Worked problems on a minibinder for the thioesterase THEM4

Arg109 of the target is the residue to look at first: a long, positively charged side chain on a loop, beside a greasy patch. The target is acyl-coenzyme A thioesterase THEM4 from Geovibrionaceae, an enzyme of a family that cleaves acyl-CoA thioesters. Near Arg109 lie three more basic target residues, Arg82, Lys107 and Arg140, and a nonpolar surface made of Phe80, Met110, Phe111, Ile134, Ala135, Val136 and Pro137. All structures and all changes in binding here are computed; nothing was measured.

Target sequence: MGIRYYLPHSSGCFICGEENTFGVDARFYVEDGCVKADLCIPARFCGFKGVVHGGIVSALLDECMGWSASVFGTKDTLCFTRNLNVKFRKNTPSETPLTLITSFSGKNRMFYESVGCIKDSEGTVYAEGFGQFIAVPADRMDETMNYLRMDPSLTYHPVFIKIYENWKSGQGG

The binder is a 66-residue minibinder of three helices. In its starting model, helix 1 lies along the site, with its Asp20 and Asp23 near the target's arginines and its Ala24, Ile27 and Leu31 on the nonpolar patch. Helix 2 and the loop before it face the target's Pro137 and Arg140, and Glu52 on helix 3 pairs with the target's Arg109.

Starting binder sequence: NNEKPDEQYTPADVADAREDIRDAFEILKGLGVTKREAYDHGAPDFNPDRLEFRLFLDELDKVYSR

Backbone model:
Amino acid sequence: MGIRYYLPHSSGCFICGEENTFGVDARFYVEDGCVKADLCIPARFCGFKGVVHGGIVSALLDECMGWSASVFGTKDTLCFTRNLNVKFRKNTPSETPLTLITSFSGKNRMFYESVGCIKDSEGTVYAEGFGQFIAVPADRMDETMNYLRMDPSLTYHPVFIKIYENWKSGQGG
Amino acid sequence: NNEKPDEQYTPADVADAREDIRDAFEILKGLGVTKREAYDHGAPDFNPDRLEFRLFLDELDKVYSR
Repeated sequence: MGIRYYLPHSSGCFICGEENTFGVDARFYVEDGCVKADLCIPARFCGFKGVVHGGIVSALLDECMGWSASVFGTKDTLCFTRNLNVKFRKNTPSETPLTLITSFSGKNRMFYESVGCIKDSEGTVYAEGFGQFIAVPADRMDETMNYLRMDPSLTYHPVFIKIYENWKSGQGG
Repeated sequence: NNEKPDEQYTPADVADAREDIRDAFEILKGLGVTKREAYDHGAPDFNPDRLEFRLFLDELDKVYSR
């Protein structure tokens, strides 16, 4: 039985921003040692009729894999993307319930690496991702942290809460 | 994970290592991280006899000299 712990979203991001009325409005959570999002991508994000644009698929994988690198890799800070590789296995359907699932896969030099996929409830894999991420020193995260938003009705993952409180302690002393 | 013995590095392996290390420092520099902070953030165990350590220092110097 997996307990679902949430990760923050942003104000204006086209993937997760609560103030972006044209965005995907994805919400990320940790369950069973993975970072996930439940997707039903609106048709406005299609490249071809009924097919989600590959760039949108890639952005979803990137953001989710970045969270896996932060939460399970660094465990103490957030990351910026160095490298993103996406394999498109099948056309990703719009207006269809899908699951985005990513995990931390290891460290390579200064990079934290994540893998992931987008799949449906029947196990069909539509896209796969691999990414490399670099940890950001806490005193360089102000703009990123100030852009994050949380829903007070949700329970947030302890690793993120620790990252947030460590950063906040550096703001005011 | 990239701890192969120095004598096993091909020229392609050296180029790959340099690219990885350079990219990491370019990202950190773009965030305003100083050279000293970047060293502390990413330094492997101090070992001037290891190729990876020398490449790390060389790329750090190159990125922060520009």

Each mutant below is compared with the template, meaning the best design so far. The template changes only when a mutant is predicted to beat it.

Problem. Binder residue 41 sits on helix 2, facing the target's Ala135 and Pro137. Is the replacement histidine 41 to phenylalanine likely to hurt the interaction with the target?

Solution. No, it is predicted to help, and this mutant becomes the template. His41 hydrogen-bonds through its side chain to the backbone of the target's Ala135 and packs against Ala135 and Pro137. Phe41 gives up that bond but touches Ala135, Val136 and Pro137. A likely reason is that a nonpolar ring suits this nonpolar surface better. Elsewhere, the binder's Asp45 gains a salt bridge with the target's Lys107.

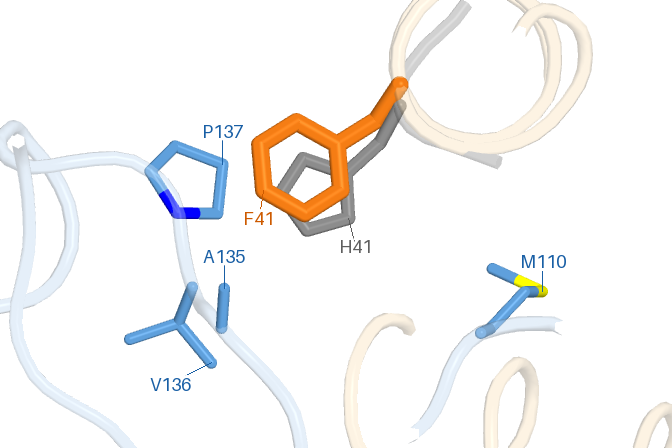
Histidine 41 to phenylalanine, with the old side chain gray, the new one orange, and target residues Met110, Ala135, Val136 and Pro137 blue. In every panel, a dashed line is a polar contact in that particular model; a bond that most other predictions lack is treated as absent in the text.

Problem. Three replacements come together: aspartate 16 to glutamate and leucine 28 to phenylalanine on helix 1, and phenylalanine 41 to tyrosine on helix 2. Compared with the template, does this mutant improve binding to the target?

Solution. No, binding is predicted to be on a par, and the template stays. Residue 16 only grazes the target's Arg109 with either acid. Phe28 gains contact with the target's Met110 and Ile134, while Tyr41 keeps Pro137 but loses Ala135 and Val136. Perhaps the gain and the loss offset each other; the trio cannot say.

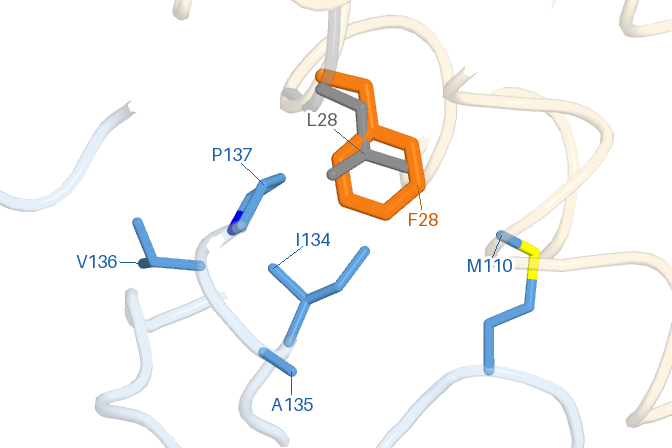
Leucine 28 to phenylalanine, drawn with target residues Met110, Ile134, Ala135, Val136 and Pro137.

Problem. Another three arrive at once: valine 33 to leucine in the loop before helix 2, and glycine 42 to leucine and aspartate 45 to asparagine on helix 2. Would this mutant be preferred over the template for engaging the target?

Solution. Yes, it is predicted to bind better, and it becomes the template. Leu33 keeps Val33's contacts with the target's Pro137 and Arg140. Gly42 has no side chain to offer, whereas Leu42 packs against the target's Met110. Asn45 swaps a salt bridge with the target's Lys107 for a hydrogen bond and also reaches Met110. Added nonpolar contact around Met110 is a plausible reason, but the three replacements cannot be credited separately.

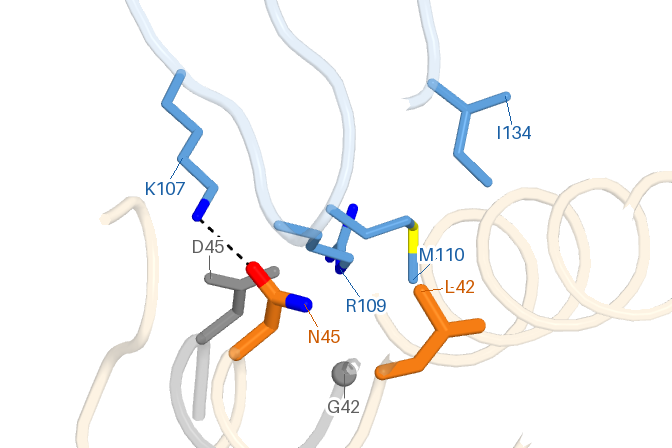
Aspartate 45 to asparagine and glycine 42 to leucine, drawn with target residues Lys107, Arg109, Met110 and Ile134.

Problem. On helix 1, aspartate 13 and aspartate 20 both become glutamate, and in the loop leucine 33 becomes isoleucine. Does this raise, lower or preserve binding to the target?

Solution. It lowers it, by a large predicted margin, so the template stays. Glu20 still forms salt bridges with the target's Arg82 and Arg109, but no longer packs against Arg109. Residue 13 loses a slight touch on Arg109, and Ile33 keeps Leu33's contacts with Pro137 and Arg140. These modest changes do not account for so large a drop, and the blame cannot be divided.

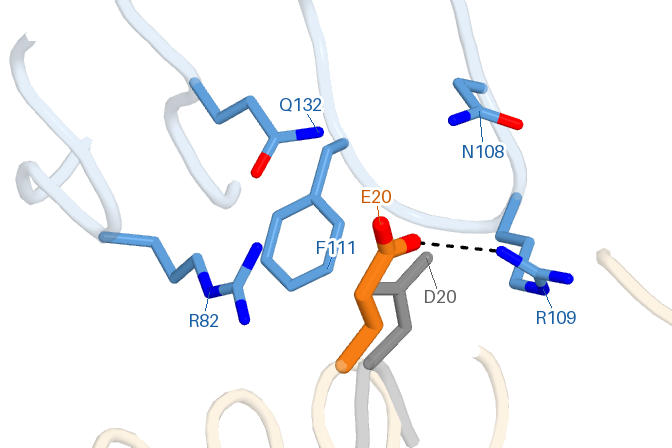
Aspartate 20 to glutamate, drawn with target residues Arg82, Asn108, Arg109, Phe111 and Gln132.

Problem. Alanine 17 to lysine and leucine 28 to isoleucine on helix 1 are combined with glutamate 37 to tyrosine on helix 2. Would you expect the binder–target complex to be destabilised?

Solution. Yes, strongly, according to the prediction, and the template stays. Glu37 holds a salt bridge with the target's Arg140; Tyr37 instead packs against Pro137 and Asp139. Lys17 makes no steady contact, Ile28 gains Pro137, and the binder's Asp20 loses its salt bridge with the target's Arg109. Lost charge pairing is the likely theme, though no single replacement can be blamed.

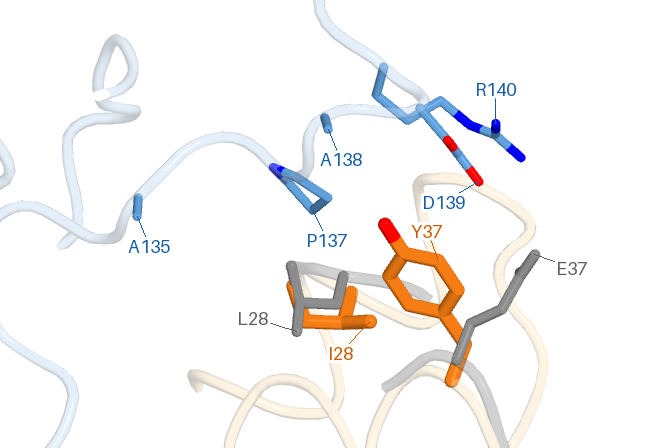
Glutamate 37 to tyrosine and leucine 28 to isoleucine, drawn with target residues Ala135, Pro137, Ala138, Asp139 and Arg140.

Problem. Near the binder's start, in a loop, Asn2 hydrogen-bonds to the target's Asn108. Is asparagine 2 to lysine likely to hurt the interaction?

Solution. No, the interaction is predicted to stay about the same, and so does the template. Lys2 makes no steady contact with the target, so the hydrogen bond is simply gone. The inference is that this bond, at the edge of the binder, contributes little.

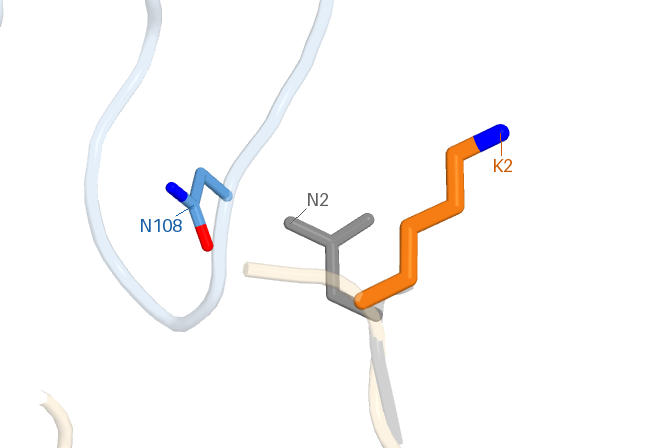
Asparagine 2 to lysine, drawn with target residue Asn108.

Problem. Alanine 17 to valine on helix 1, leucine 33 to methionine in the loop and glutamate 52 to arginine on helix 3 are made together. Does this mutant bind the target better than the template?

Solution. No, binding is predicted to decline greatly, and the template stays. Glu52 forms a salt bridge with the target's Arg109; Arg52 places a second positive charge beside it. That repulsion is the likeliest cause, though it is not isolated. Val17 gains contact with Arg109, and Met33 keeps Leu33's contacts with Pro137 and Arg140.

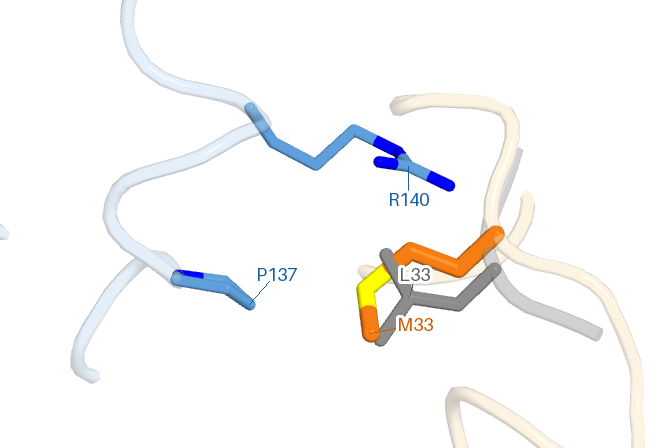
Leucine 33 to methionine, drawn with target residues Pro137 and Arg140.

Problem. Helix 1 takes three replacements: aspartate 23 to histidine, alanine 24 to valine and leucine 31 to phenylalanine. Would this mutant be preferred over the template?

Solution. No, the template is predicted to bind far better. Asp23 has a salt bridge with the target's Arg82, while His23 only grazes that residue. Val24 adds contact with Ile134, and Phe31 trades Val136 for Pro137 and Arg140 while keeping its backbone hydrogen bond to Arg140. Losing the charge pair at Arg82 probably matters, but the bundle hides each share.

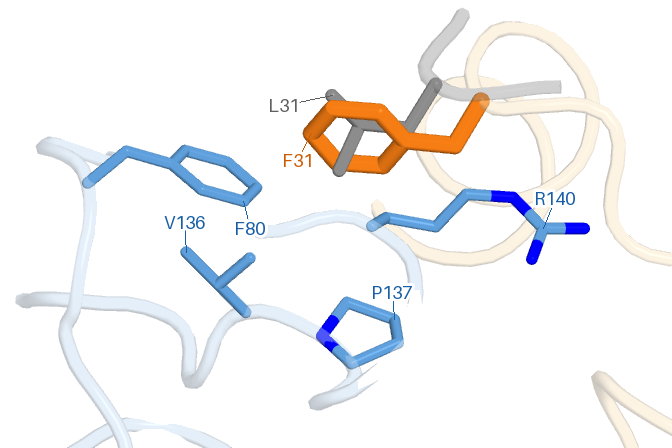
Leucine 31 to phenylalanine, drawn with target residues Phe80, Val136, Pro137 and Arg140.

Problem. Ala43 sits on helix 2 without steady contact with the target. Does alanine 43 to serine raise, lower or preserve binding?

Solution. It preserves it, by prediction, and the template stays. Ser43 makes no steady contact either, so a small polar group here probably has nothing on the target to meet.

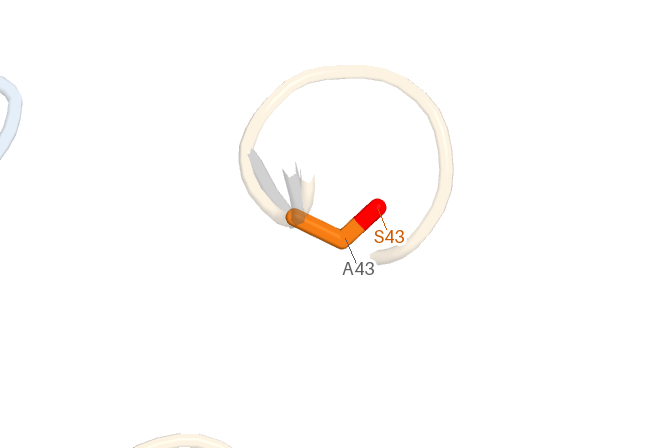
Alanine 43 to serine, with no target residue close enough to be drawn.

Problem. Alanine 24 to valine on helix 1, phenylalanine 41 to leucine on helix 2 and phenylalanine 46 to arginine in the following loop are combined. Would you expect this to destabilise the complex?

Solution. Yes, the complex is predicted to be much less stable, and the template stays. Leu41 keeps the target's Pro137 but loses Ala135 and Val136. Phe46 packs against Met110, whereas Arg46 finds no steady contact. Val24 gains Ile134. The loss of two aromatic side chains from a nonpolar surface is a reasonable but unseparated explanation.

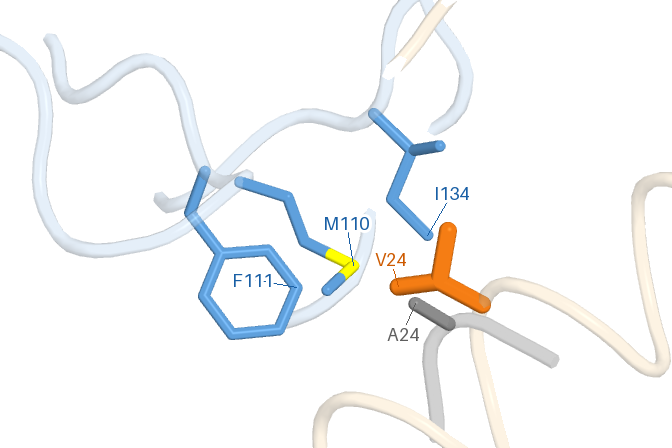
Alanine 24 to valine, drawn with target residues Met110, Phe111 and Ile134.

Problem. Alanine 17 to valine on helix 1, glutamate 37 to glutamine on helix 2 and glutamate 52 to aspartate on helix 3 come as a set. Is this likely to hurt the interaction?

Solution. Yes, it is predicted to hurt it, and the template stays. Gln37 replaces a salt bridge to the target's Arg140 with an uncharged hydrogen bond. The shorter Asp52 keeps its salt bridge with Arg109 but not the packing. Val17 touches Arg109, while the binder's Asp20 stops packing there. Weaker engagement of the two arginines may be the cause, shared in unknown proportions.

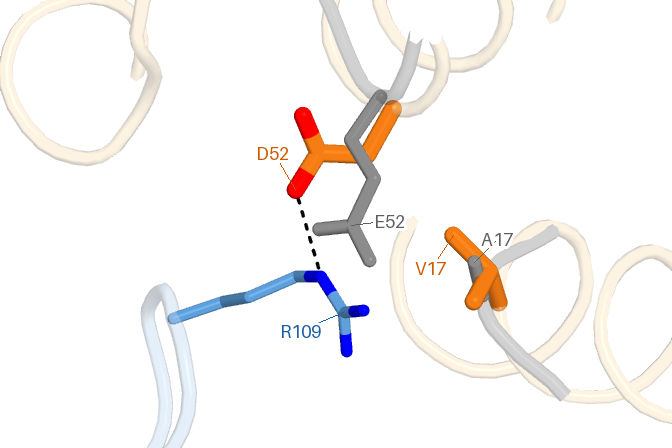
Glutamate 52 to aspartate and alanine 17 to valine, drawn with target residue Arg109.

Problem. Leu31, near the end of helix 1, packs against the target's Phe80 and Val136. Does leucine 31 to tryptophan improve binding over the template?

Solution. No, binding is predicted to be on a par, and the template stays. Trp31 keeps those contacts and the backbone hydrogen bond to Arg140, and adds Ile134 and Pro137. Meanwhile the binder's Ala24, Ile27 and Phe41 each lose a contact, which may cancel what the larger ring gains.

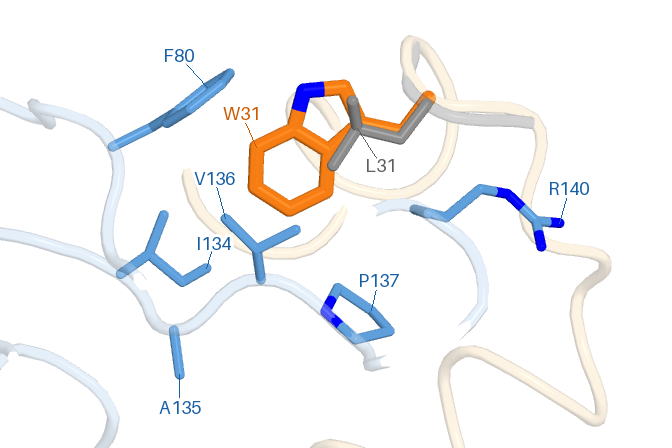
Leucine 31 to tryptophan, drawn with target residues Phe80, Ile134, Ala135, Val136, Pro137 and Arg140.

Problem. Aspartate 13 to serine and glutamate 19 to aspartate on helix 1 join asparagine 45 to glutamate on helix 2. Would this mutant be preferred?

Solution. No, the template is predicted to bind far better. Glu45 makes a salt bridge with the target's Lys107 in place of Asn45's hydrogen bond, and still packs against Met110. Ser13 loses a slight touch on Arg109, and residue 19 only grazes Arg82 either way. The contacts do not explain the size of this loss.

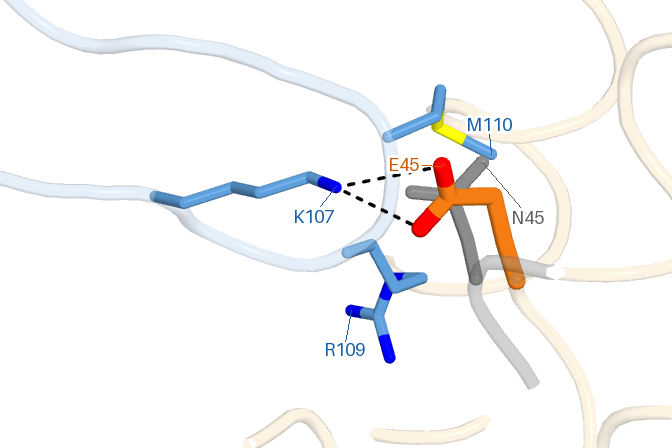
Asparagine 45 to glutamate, drawn with target residues Lys107, Arg109 and Met110.

Problem. Leu33, in the loop before helix 2, touches the target's Pro137 and Arg140. Does leucine 33 to phenylalanine raise, lower or preserve binding?

Solution. It lowers it, by prediction, and the template stays. Phe33 keeps Arg140 but loses Pro137, and the neighbouring Leu31 loses its backbone hydrogen bond to Arg140. The bulkier ring probably fits less well here.

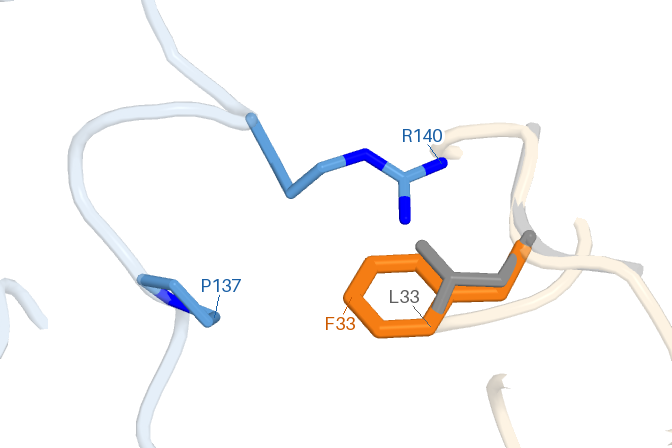
Leucine 33 to phenylalanine, drawn with target residues Pro137 and Arg140.

Problem. Aspartate 20 to glutamate, seen earlier in a trio, now stands alone. Would you expect it to destabilise the complex?

Solution. Yes, the complex is predicted to be less stable, and the template stays. Glu20 keeps both salt bridges, with the target's Arg82 and Arg109, and its contact with Phe111, but again loses its packing against Arg109. The charge is unchanged, so the extra length is the likely fault. The replacement may therefore have contributed to the trio's larger loss.

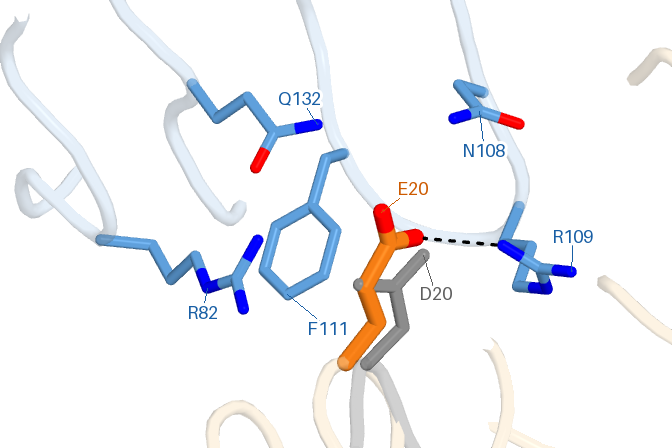
Aspartate 20 to glutamate on its own, drawn with target residues Arg82, Asn108, Arg109, Phe111 and Gln132.

Problem. Phenylalanine 41 to tyrosine also returns alone. Is it likely to hurt the interaction with the target?

Solution. No, the interaction is predicted to stay about the same, and the template stays. Tyr41 gains a side-chain hydrogen bond to the backbone of the target's Ala135 and keeps Ala135 and Pro137, but loses Val136. The ring is retained, and the polar gain seems to balance the lost nonpolar contact.

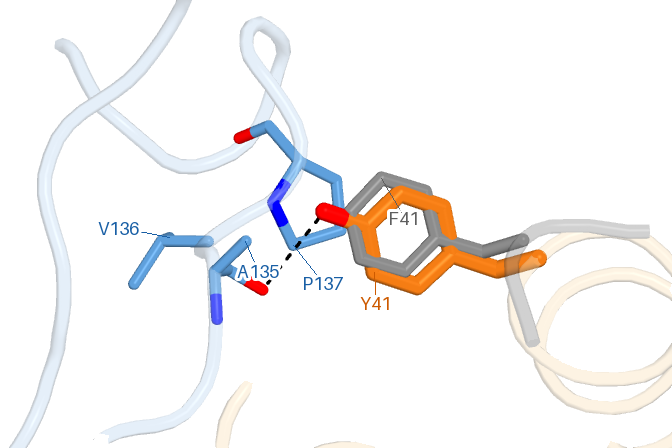
Phenylalanine 41 to tyrosine, drawn with target residues Ala135, Val136 and Pro137.

Problem. Ala17, on helix 1, just brushes the target's Arg109. Does alanine 17 to isoleucine improve binding over the template?

Solution. No, binding is predicted to decline, and the template stays. Ile17 packs against Arg109, but the binder's Asp20 stops doing so. A bulky nonpolar side chain probably makes a poor neighbour for a charged residue already paired with acids.

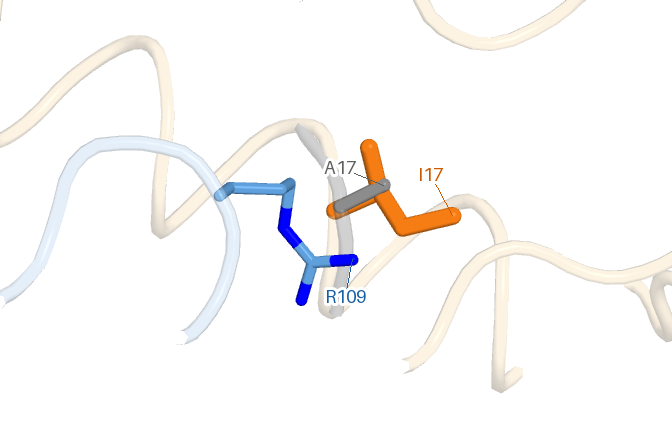
Alanine 17 to isoleucine, drawn with target residue Arg109.

The best design overall is therefore the template reached with leucine 33, leucine 42 and asparagine 45 added to phenylalanine 41. It is predicted to bind far better than the starting design.

Best binder sequence: NNEKPDEQYTPADVADAREDIRDAFEILKGLGLTKREAYDFLAPNFNPDRLEFRLFLDELDKVYSR

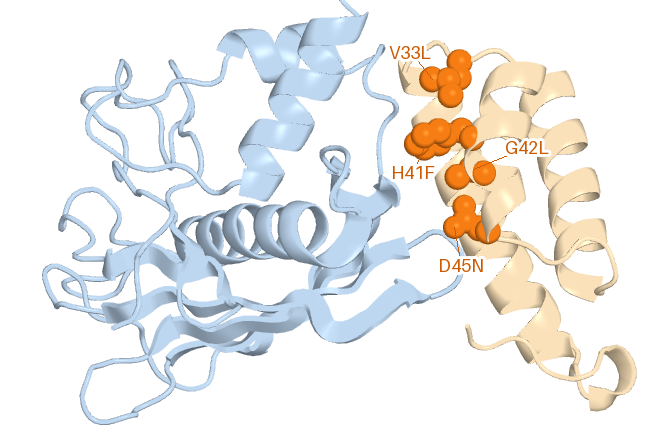
The whole complex, target pale blue and binder pale orange, with the side chains that differ from the start as orange spheres.

What does this target want from a binder? The predictions favor acids opposite its arginines. Position 20 wants aspartate, since glutamate alone is worse. Aspartate 23 facing Arg82, glutamate 37 facing Arg140 and glutamate 52 facing Arg109 look worth keeping, though their replacements were tried only in losing groups. Position 17 favors small alanine, as isoleucine alone is worse.

The nonpolar patch wants matching side chains. Position 41 favors an aromatic ring: phenylalanine beats histidine, tyrosine equals phenylalanine, and leucine appears only in a losing group. Position 31 accepts leucine or tryptophan equally. Position 33 favors leucine over phenylalanine. Leucine 42, asparagine 45 and phenylalanine 46 gather at Met110, but the first two arrived alongside leucine 33, so their separate worth is unknown. Positions 2 and 43 tolerate the single changes tried.

What to avoid, on these predictions, is a positive charge beside Arg109, the loss of acids that pair with arginines, and extra bulk where a smaller side chain already fits. More contact alone is no guarantee: several mutants gain contacts and are still predicted to bind no better, or worse.